Interviewer: The target is a rhodanese-like domain-containing protein from Bradyrhizobium sp. The site spans several helices and loops, plus a strand near the end of the chain.

The target sequence is: RDPGRAPAGAAIGVGELAAAPASWTIVDLSRSPAYKTGHIPAAHFVLASRFATDLARLPGEGPIVLVSADGAEAAFALADARAATKRELRVLSGGTRAWTDAGHALDTERQSWISTPDDVYKRPYEGTDNATAAMQAYIDWELQLVAQLANDSVSNFHVV

The starting minibinder is: MEVYLTPSNRLIILFDDGSFITTRLRSNSYQFAYFRDYRLIIRRGRVYVYRGDERPIIFEERQ

Predicted structure:
């Protein structure tokens, strides 16, 4: 099973969404700079890692459509969303890309930040004049700790 | 590329050029992280690394 593709019964196409967009609560899981730049009108930004607390902050009681840039993140997150809400859930096939490819506009002005974004990596020392050196010092410290603990307590991963 | 998990639940992804990202695992649900042209799909025990349209590199935590 491909976790990056929603089951056919859980998918919704752009045509169906565009025909009645107000019938859905639209949840955008795309990278937060992309959501800020433009999103499907009325879409709410939610971090998938916070579904347990943040889906309840959505307005209304109607069905939810999960949207990501190309549909992959939304498909990965579908089971987590189902665990967090009883509302009907669908995944927009092809995501925001399919919406714009079909000629539909994005909202570039109005934003609904249900979750505070933390999905784009920002290092503790970003914004300093010496960010590269500070980053390397942090990595060296973390890697030294990992090396010291490698036999007892640190897990690593292998490519499958 | 190397992937590590510290005892404090901090995931470290080290790229071949010496750059890295780190994030704390919050739960067993999926987390998404973005760095440069990488899209990272993260769950406890498994990390999918996407770059453009390439097949993902899949990392699995050692048993």
């Amino acid at each position: 099973r491909d976790p990056g593709r929603a089951p056919a019964g859980a998918a919704i196409g752009v045509g169906e969404l565009a025909a009645a967009p107000a019938s859905w609560t639209i949840v955008d899981l795309s990278r937060s700079p992309a959501y800020k730049t433009g999103h499907i009108p009325a879409a709410h930004f939610v971090l998938a890692s916070r579904f347990a607390t943040d889906l309840a902050r959505l307005p209304g009681e109607g069905p939810i459509v999960l949207v990501s840039a190309d549909g992959a993140e939304a498909a990965f997150a579908l089971a987590d969303a189902r665990a967090a809400t009883k509302r009907e859930l669908r995944v927009l096939s092809g995501g925001t890309r399919a919406w714009t490819d079909a000629g539909h506009a994005l909202d570039t002005e109005r934003q609904s930040w249900i979750s505070t974004p933390d999905d784009v990596y920002k290092r503790p020392y970003e914004g300093t004049d010496n960010a590269t050196a500070a980053m390397q010092a942090y990595i060296d410290w973390e890697l030294q700790l990992v090396a010291q603990l490698a036999n007892d307590s640190v897990s690593n991963f292998h490519v499958v | 590329m190397e992937v590590y998990l510290t005892p404090s639940n901090r995931l470290i992804i080290l790229f071949d050029d010496g750059s890295f990202i780190t994030t704390r695992l919050r739960s067993n649900s999926y987390q998404f992280a973005y760095f440069r042209d990488y899209r990272l799909i993260i769950r406890r025990g498994r990390v999918y690394v996407y770059r453009g349209d390439e097949r993902p590199i899949i990392f699995e935590e050692r048993q």

What kind of evidence do we have?

Designer: Structures and outcomes alike are computed predictions, not measurements, so real binding may differ.

Interviewer: The first round changes the binder's Ile21 to Tyr, Tyr34 to Glu and Glu61 to Lys. Would you keep the variant or drop it?

Designer: Drop it; predicted binding suffers badly. In the parent sequence, our best design so far, Tyr34 lies against target Arg31 and hydrogen-bonds to target Glu73. Glu61 hydrogen-bonds to target Ser155, while Ile21 has no steady partner. The variant has no reliable placement, and the blame can't be divided among these three strand positions.

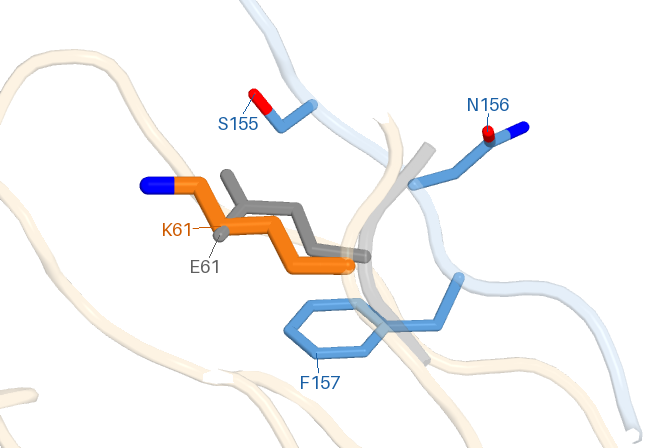
Glu61 to Lys is laid onto the parent's pose near target Ser155 and Phe157, with the old side chain gray, the new one orange and target residues blue. Here and below, any dashes link polar atoms that lie close in one sampled model; the text counts only contacts that most of the models share.

Interviewer: What's the effect of Ser19 to Val?

Designer: Negative, and strongly so in the prediction. This third-strand serine has no steady target contact, so the contacts don't explain why valine leaves the pose uncertain.

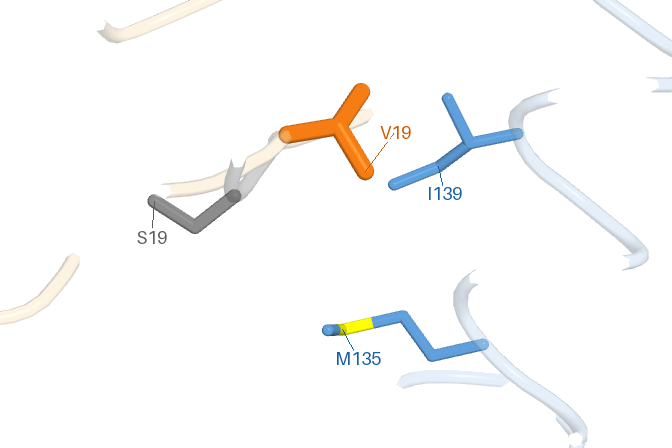
Ser19 to Val is laid onto the parent's pose near target Met135 and Ile139.

Interviewer: Would Phe32 to Tyr, Phe59 to Leu and Glu60 to Pro together mature affinity?

Designer: No, they sharply erode predicted affinity, and no convincing complex emerges. In the parent, Phe32 nestles against target Ala48, Glu73 and Phe76, Phe59 meets target Phe157 and Val159, and Glu60 pairs its backbone with target His158. Proline lacks an amide hydrogen and could break that pairing, but its effect isn't isolated.

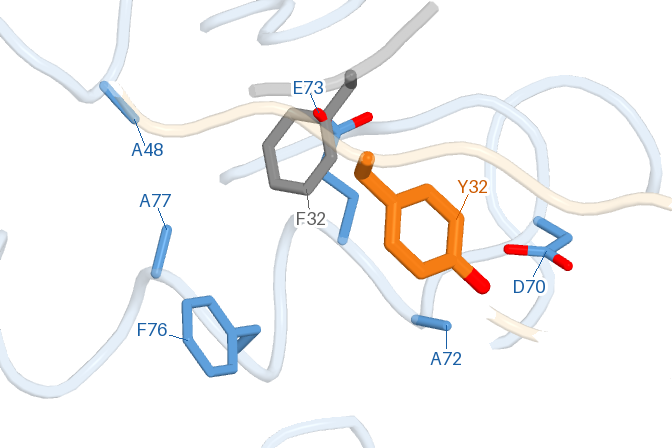
Phe32 to Tyr is shown with target Ala48, Glu73 and Phe76.

Interviewer: Does Val3 to Ala tighten or loosen the modelled complex?

Designer: It loosens it greatly, leaving no dependable pose. Val3, on the first strand, both pairs its backbone with target Phe157 and rests against it. Alanine can make the same backbone bond, so the lost nonpolar bulk probably matters.

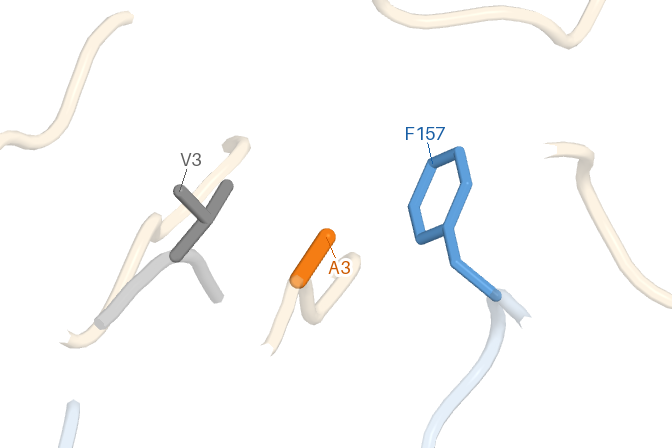
Val3 to Ala is shown beside target Phe157.

Interviewer: Would you keep Phe59 to Asn?

Designer: Drop it; expected binding falls steeply. The ring on the seventh strand covers target Phe157 and Val159. A small polar amide presumably suits that greasy surface poorly, and the binder's placement becomes uncertain.

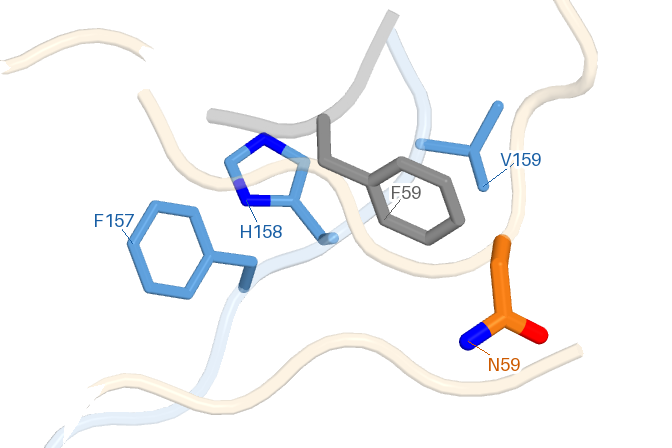
Phe59 to Asn is overlaid on the parent's pose beside target Phe157 and Val159.

Interviewer: What's the combined effect of Arg10 to Tyr, Ile21 to Trp and Tyr34 to Asn?

Designer: Neutral in the prediction, so the parent sequence stays. On the second strand, Arg10 only grazes target Glu142, whereas Tyr10 leans on target Trp141 and Leu145. Trp21 still finds no steady partner. Asn34 loses the hydrogen bond to target Glu73 and scarcely reaches target Arg31, and binder Arg39 loses its salt bridge to that same glutamate. Gains and losses may cancel.

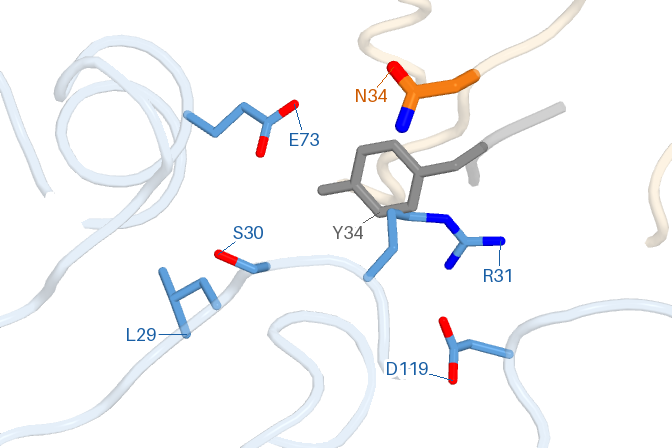
Tyr34 to Asn is shown with target Arg31, Glu73 and Asp119.

Interviewer: Is Arg39 to Leu an affinity-maturing substitution?

Designer: No, predicted affinity erodes severely. From the fifth strand, Arg39 forms salt bridges with target Asp70 and Glu73. Leucine offers this acidic pair no charge, which may be why no clear pose remains.

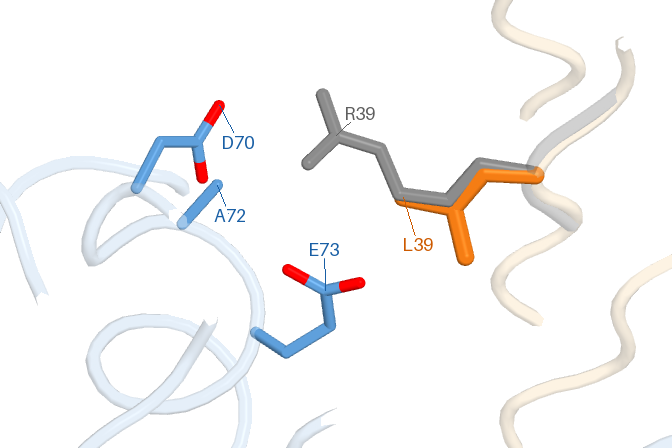
Arg39 to Leu is overlaid on the parent's pose near target Asp70 and Glu73.

Interviewer: Does Tyr34 to Lys tighten or loosen things?

Designer: It greatly loosens the modelled complex, with no trustworthy placement. The fourth strand swaps a ring lying against target Arg31 for a positive charge. Since asparagine is tolerated here, admittedly alongside other substitutions, repulsion may matter more than losing the ring.

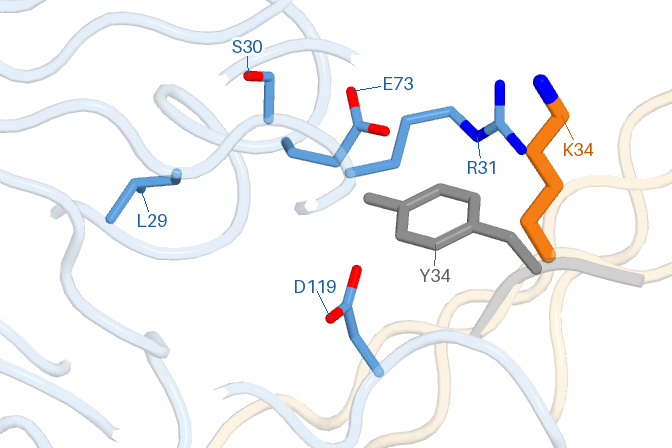
Tyr34 to Lys is laid onto the parent's pose near target Arg31 and Glu73.

Interviewer: Keep or drop Arg39 to His?

Designer: Drop it; predicted binding is far weaker and the pose unresolved. Histidine is shorter than arginine and mostly uncharged, so it probably can't replace the bridges to target Asp70 and Glu73.

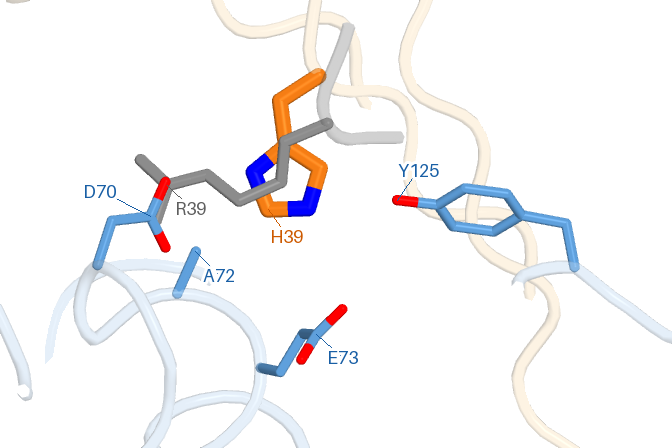
Arg39 to His is shown with target Asp70, Glu73 and Tyr125.

Interviewer: What does Pro7 to Arg do?

Designer: Positive, by the prediction, and this becomes the parent sequence. The loop proline only brushes target Val154. Arginine forms a salt bridge with target Asp152 and hydrogen-bonds to the backbone of target Asn151, plausibly anchoring the loop. Elsewhere, binder Thr23 and Ala33 gain contacts with target Tyr121, and binder Ser19 with target Arg123.

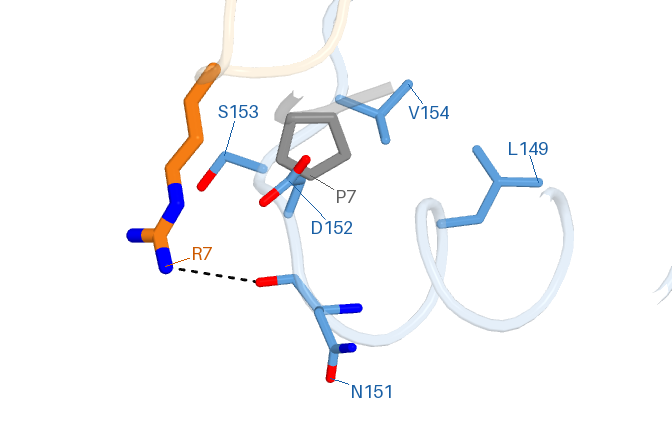
Pro7 to Arg is shown with target Asn151, Asp152 and Val154.

Interviewer: Would Tyr4 to Phe mature affinity?

Designer: No, predicted affinity stays flat, so it isn't adopted this round. Either ring rests on target Asn156 from the first strand, suggesting the hydroxyl adds little.

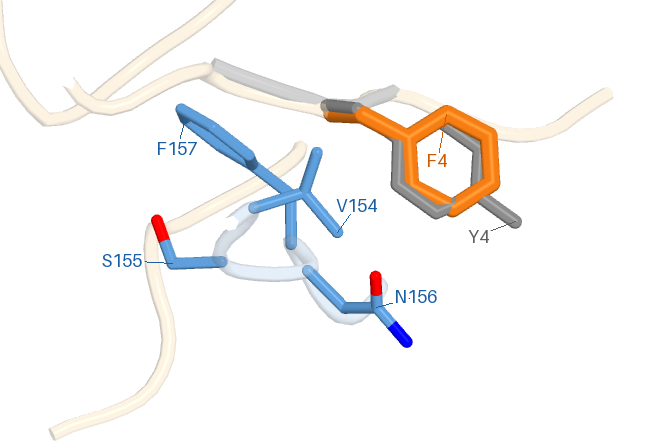
Tyr4 to Phe is shown beside target Asn156.

Interviewer: Does Thr6 to Ser tighten or loosen the complex?

Designer: It loosens it in the model, so threonine stays. This first-strand residue touches target Asp152, while serine holds no steady contact, perhaps for want of the methyl group. Binder Arg62 also loses a hydrogen bond to target Asn156.

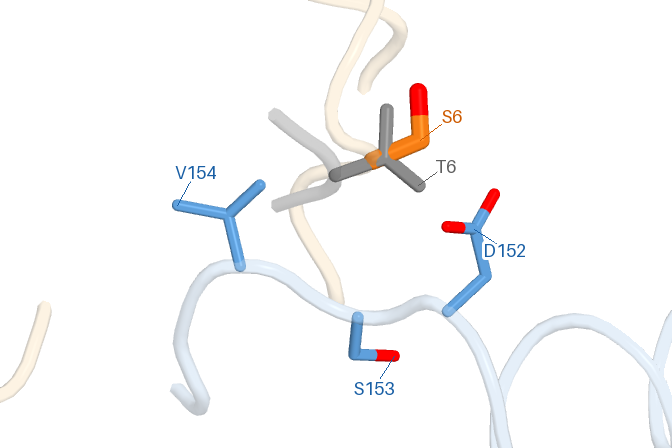
Thr6 to Ser is shown with target Asp152, Ser153 and Val154.

Interviewer: Would you keep Ser19 to Val on the current parent sequence?

Designer: Either way; predicted binding hardly shifts, and serine stays. Valine gives up the contact with target Arg123, while binder Glu60 gains packing against target His158. The same substitution is very damaging in the starting design, so its effect seems to depend on the surrounding sequence.

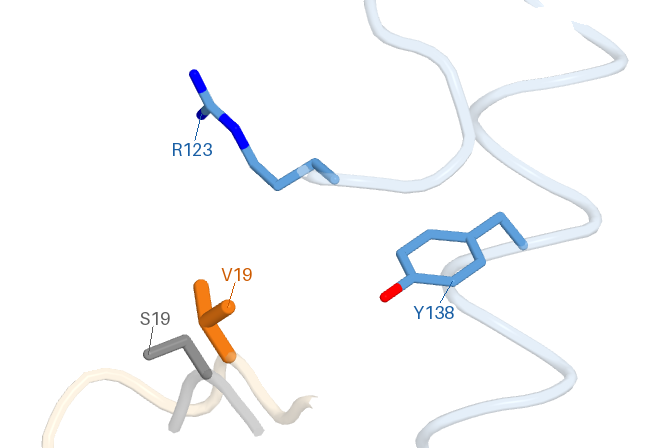
Ser19 to Val is shown with target Arg123 and Tyr138.

Interviewer: What's the effect of Glu60 to Arg?

Designer: Neutral, as computed, and the parent is unchanged. Both residues hydrogen-bond through their backbone to target His158 and lie against target Val160. Those contacts need no particular charge, which probably explains the tolerance.

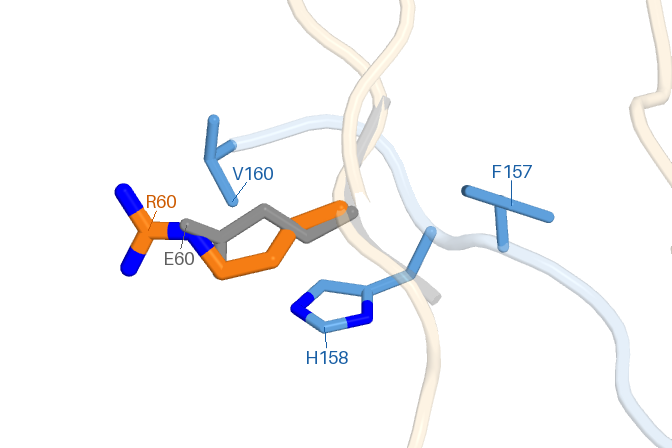
Glu60 to Arg is shown with target His158 and Val160.

Interviewer: Do Tyr4 to Phe, Phe20 to Ile and Arg36 to Leu together mature affinity?

Designer: Yes, predicted affinity improves, and all three enter the parent sequence. Phe4 still meets target Asn156. On the third strand, Ile20 retains contact with target Trp141 and Glu142, loses target Leu145, and adds a hydrogen bond from its backbone to target Tyr138. In a loop, Leu36 removes a positive charge near target Arg123, which it only skims; binder Ser19 also stops packing there. Eased repulsion is plausible, but only Tyr4 to Phe has been seen alone, so none gets individual credit.

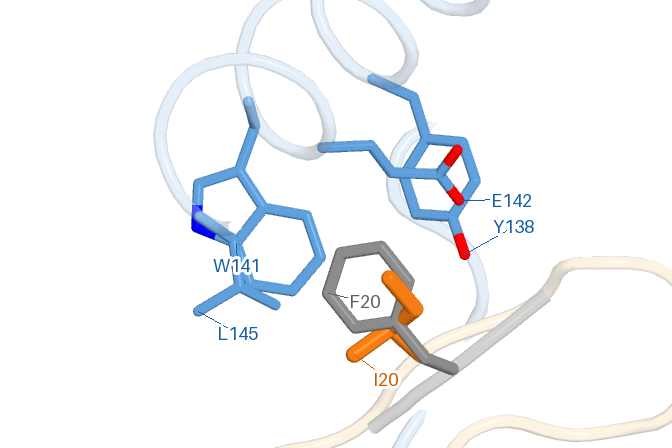
Phe20 to Ile is shown with target Tyr138, Trp141, Glu142 and Leu145.

Interviewer: Does Glu61 to Val tighten or loosen the modelled complex?

Designer: It loosens it greatly, so glutamate stays. Valine still touches target Phe157 from the seventh strand but loses the hydrogen bond to target Ser155, a likely cause. Packing also disappears between binder Ser29, Tyr50 and Arg62 and target Asp80, Phe76 and Asn156, respectively.

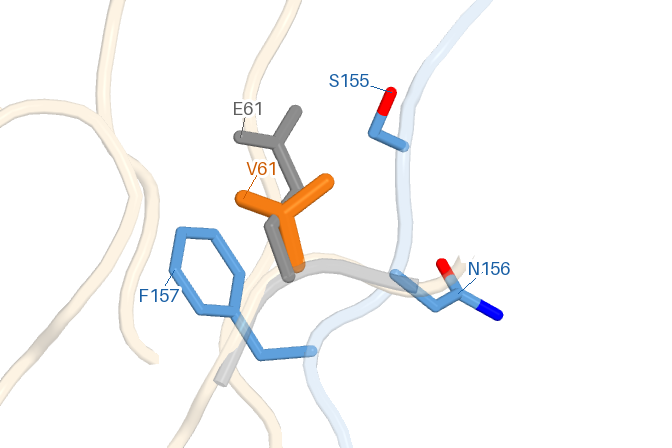
Glu61 to Val is shown with target Ser155, Asn156 and Phe157.

Interviewer: Keep or drop Arg26 to Pro with Ala33 to Ser and Glu61 to Ile?

Designer: Drop it; predicted binding suffers heavily, with no credible pose. In the parent, loop residue Arg26 bonds to target Ser49 and Asp118, despite sitting near target Arg50, and fourth-strand Ala33 touches target Tyr121. Isoleucine, like valine, can't supply Glu61's hydrogen bond, though any of the three could contribute.

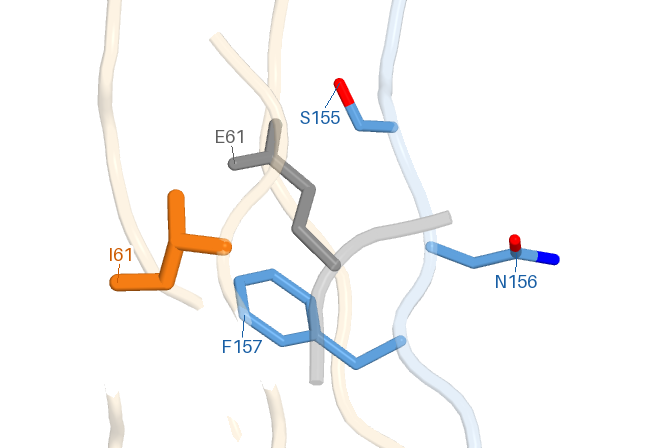
Glu61 to Ile is overlaid on the parent's pose near target Ser155 and Phe157.

Interviewer: Which design comes out best overall?

Designer: The one carrying Tyr4 to Phe, Pro7 to Arg, Phe20 to Ile and Arg36 to Leu, predicted to bind far better than the start.

Its sequence is: MEVFLTRSNRLIILFDDGSIITTRLRSNSYQFAYFLDYRLIIRRGRVYVYRGDERPIIFEERQ

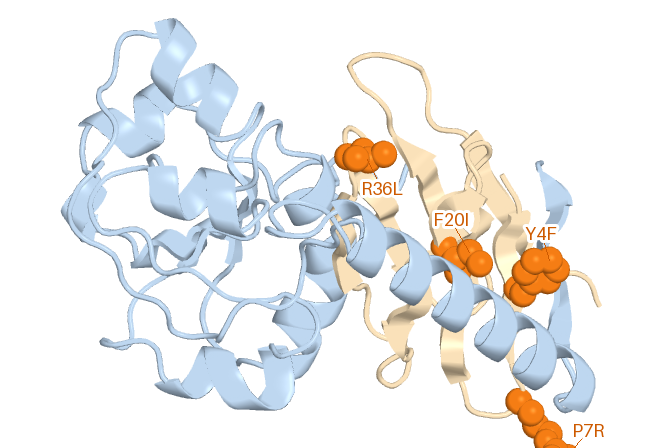
The final complex shows the target in pale blue and the binder in pale orange, with side chains that differ from the start as orange spheres.

Interviewer: What does this target want from a binder?

Designer: The predictions favor backbone pairing between the binder's first and seventh strands and the target's Ser155 to Val160 stretch. There they prefer nonpolar bulk at binder Val3 and Phe59, around target Phe157, and a hydrogen-bonding side chain at binder Glu61. Elsewhere they favor a long, positive Arg39 facing target Asp70 and Glu73, and the best design keeps aromatics, including Phe32, around target Phe76.

They also favor threonine at binder position 6 and arginine at 7, although in the final model Arg7 pairs its backbone with target Ser153 instead of forming the earlier salt bridge. Ile20 and an uncharged Leu36 are supported as a package with Phe4. They disfavor shrinking Val3, putting a small polar residue at 59, placing lysine at 34 beside target Arg31, removing Arg39's charge, or making position 61 nonpolar.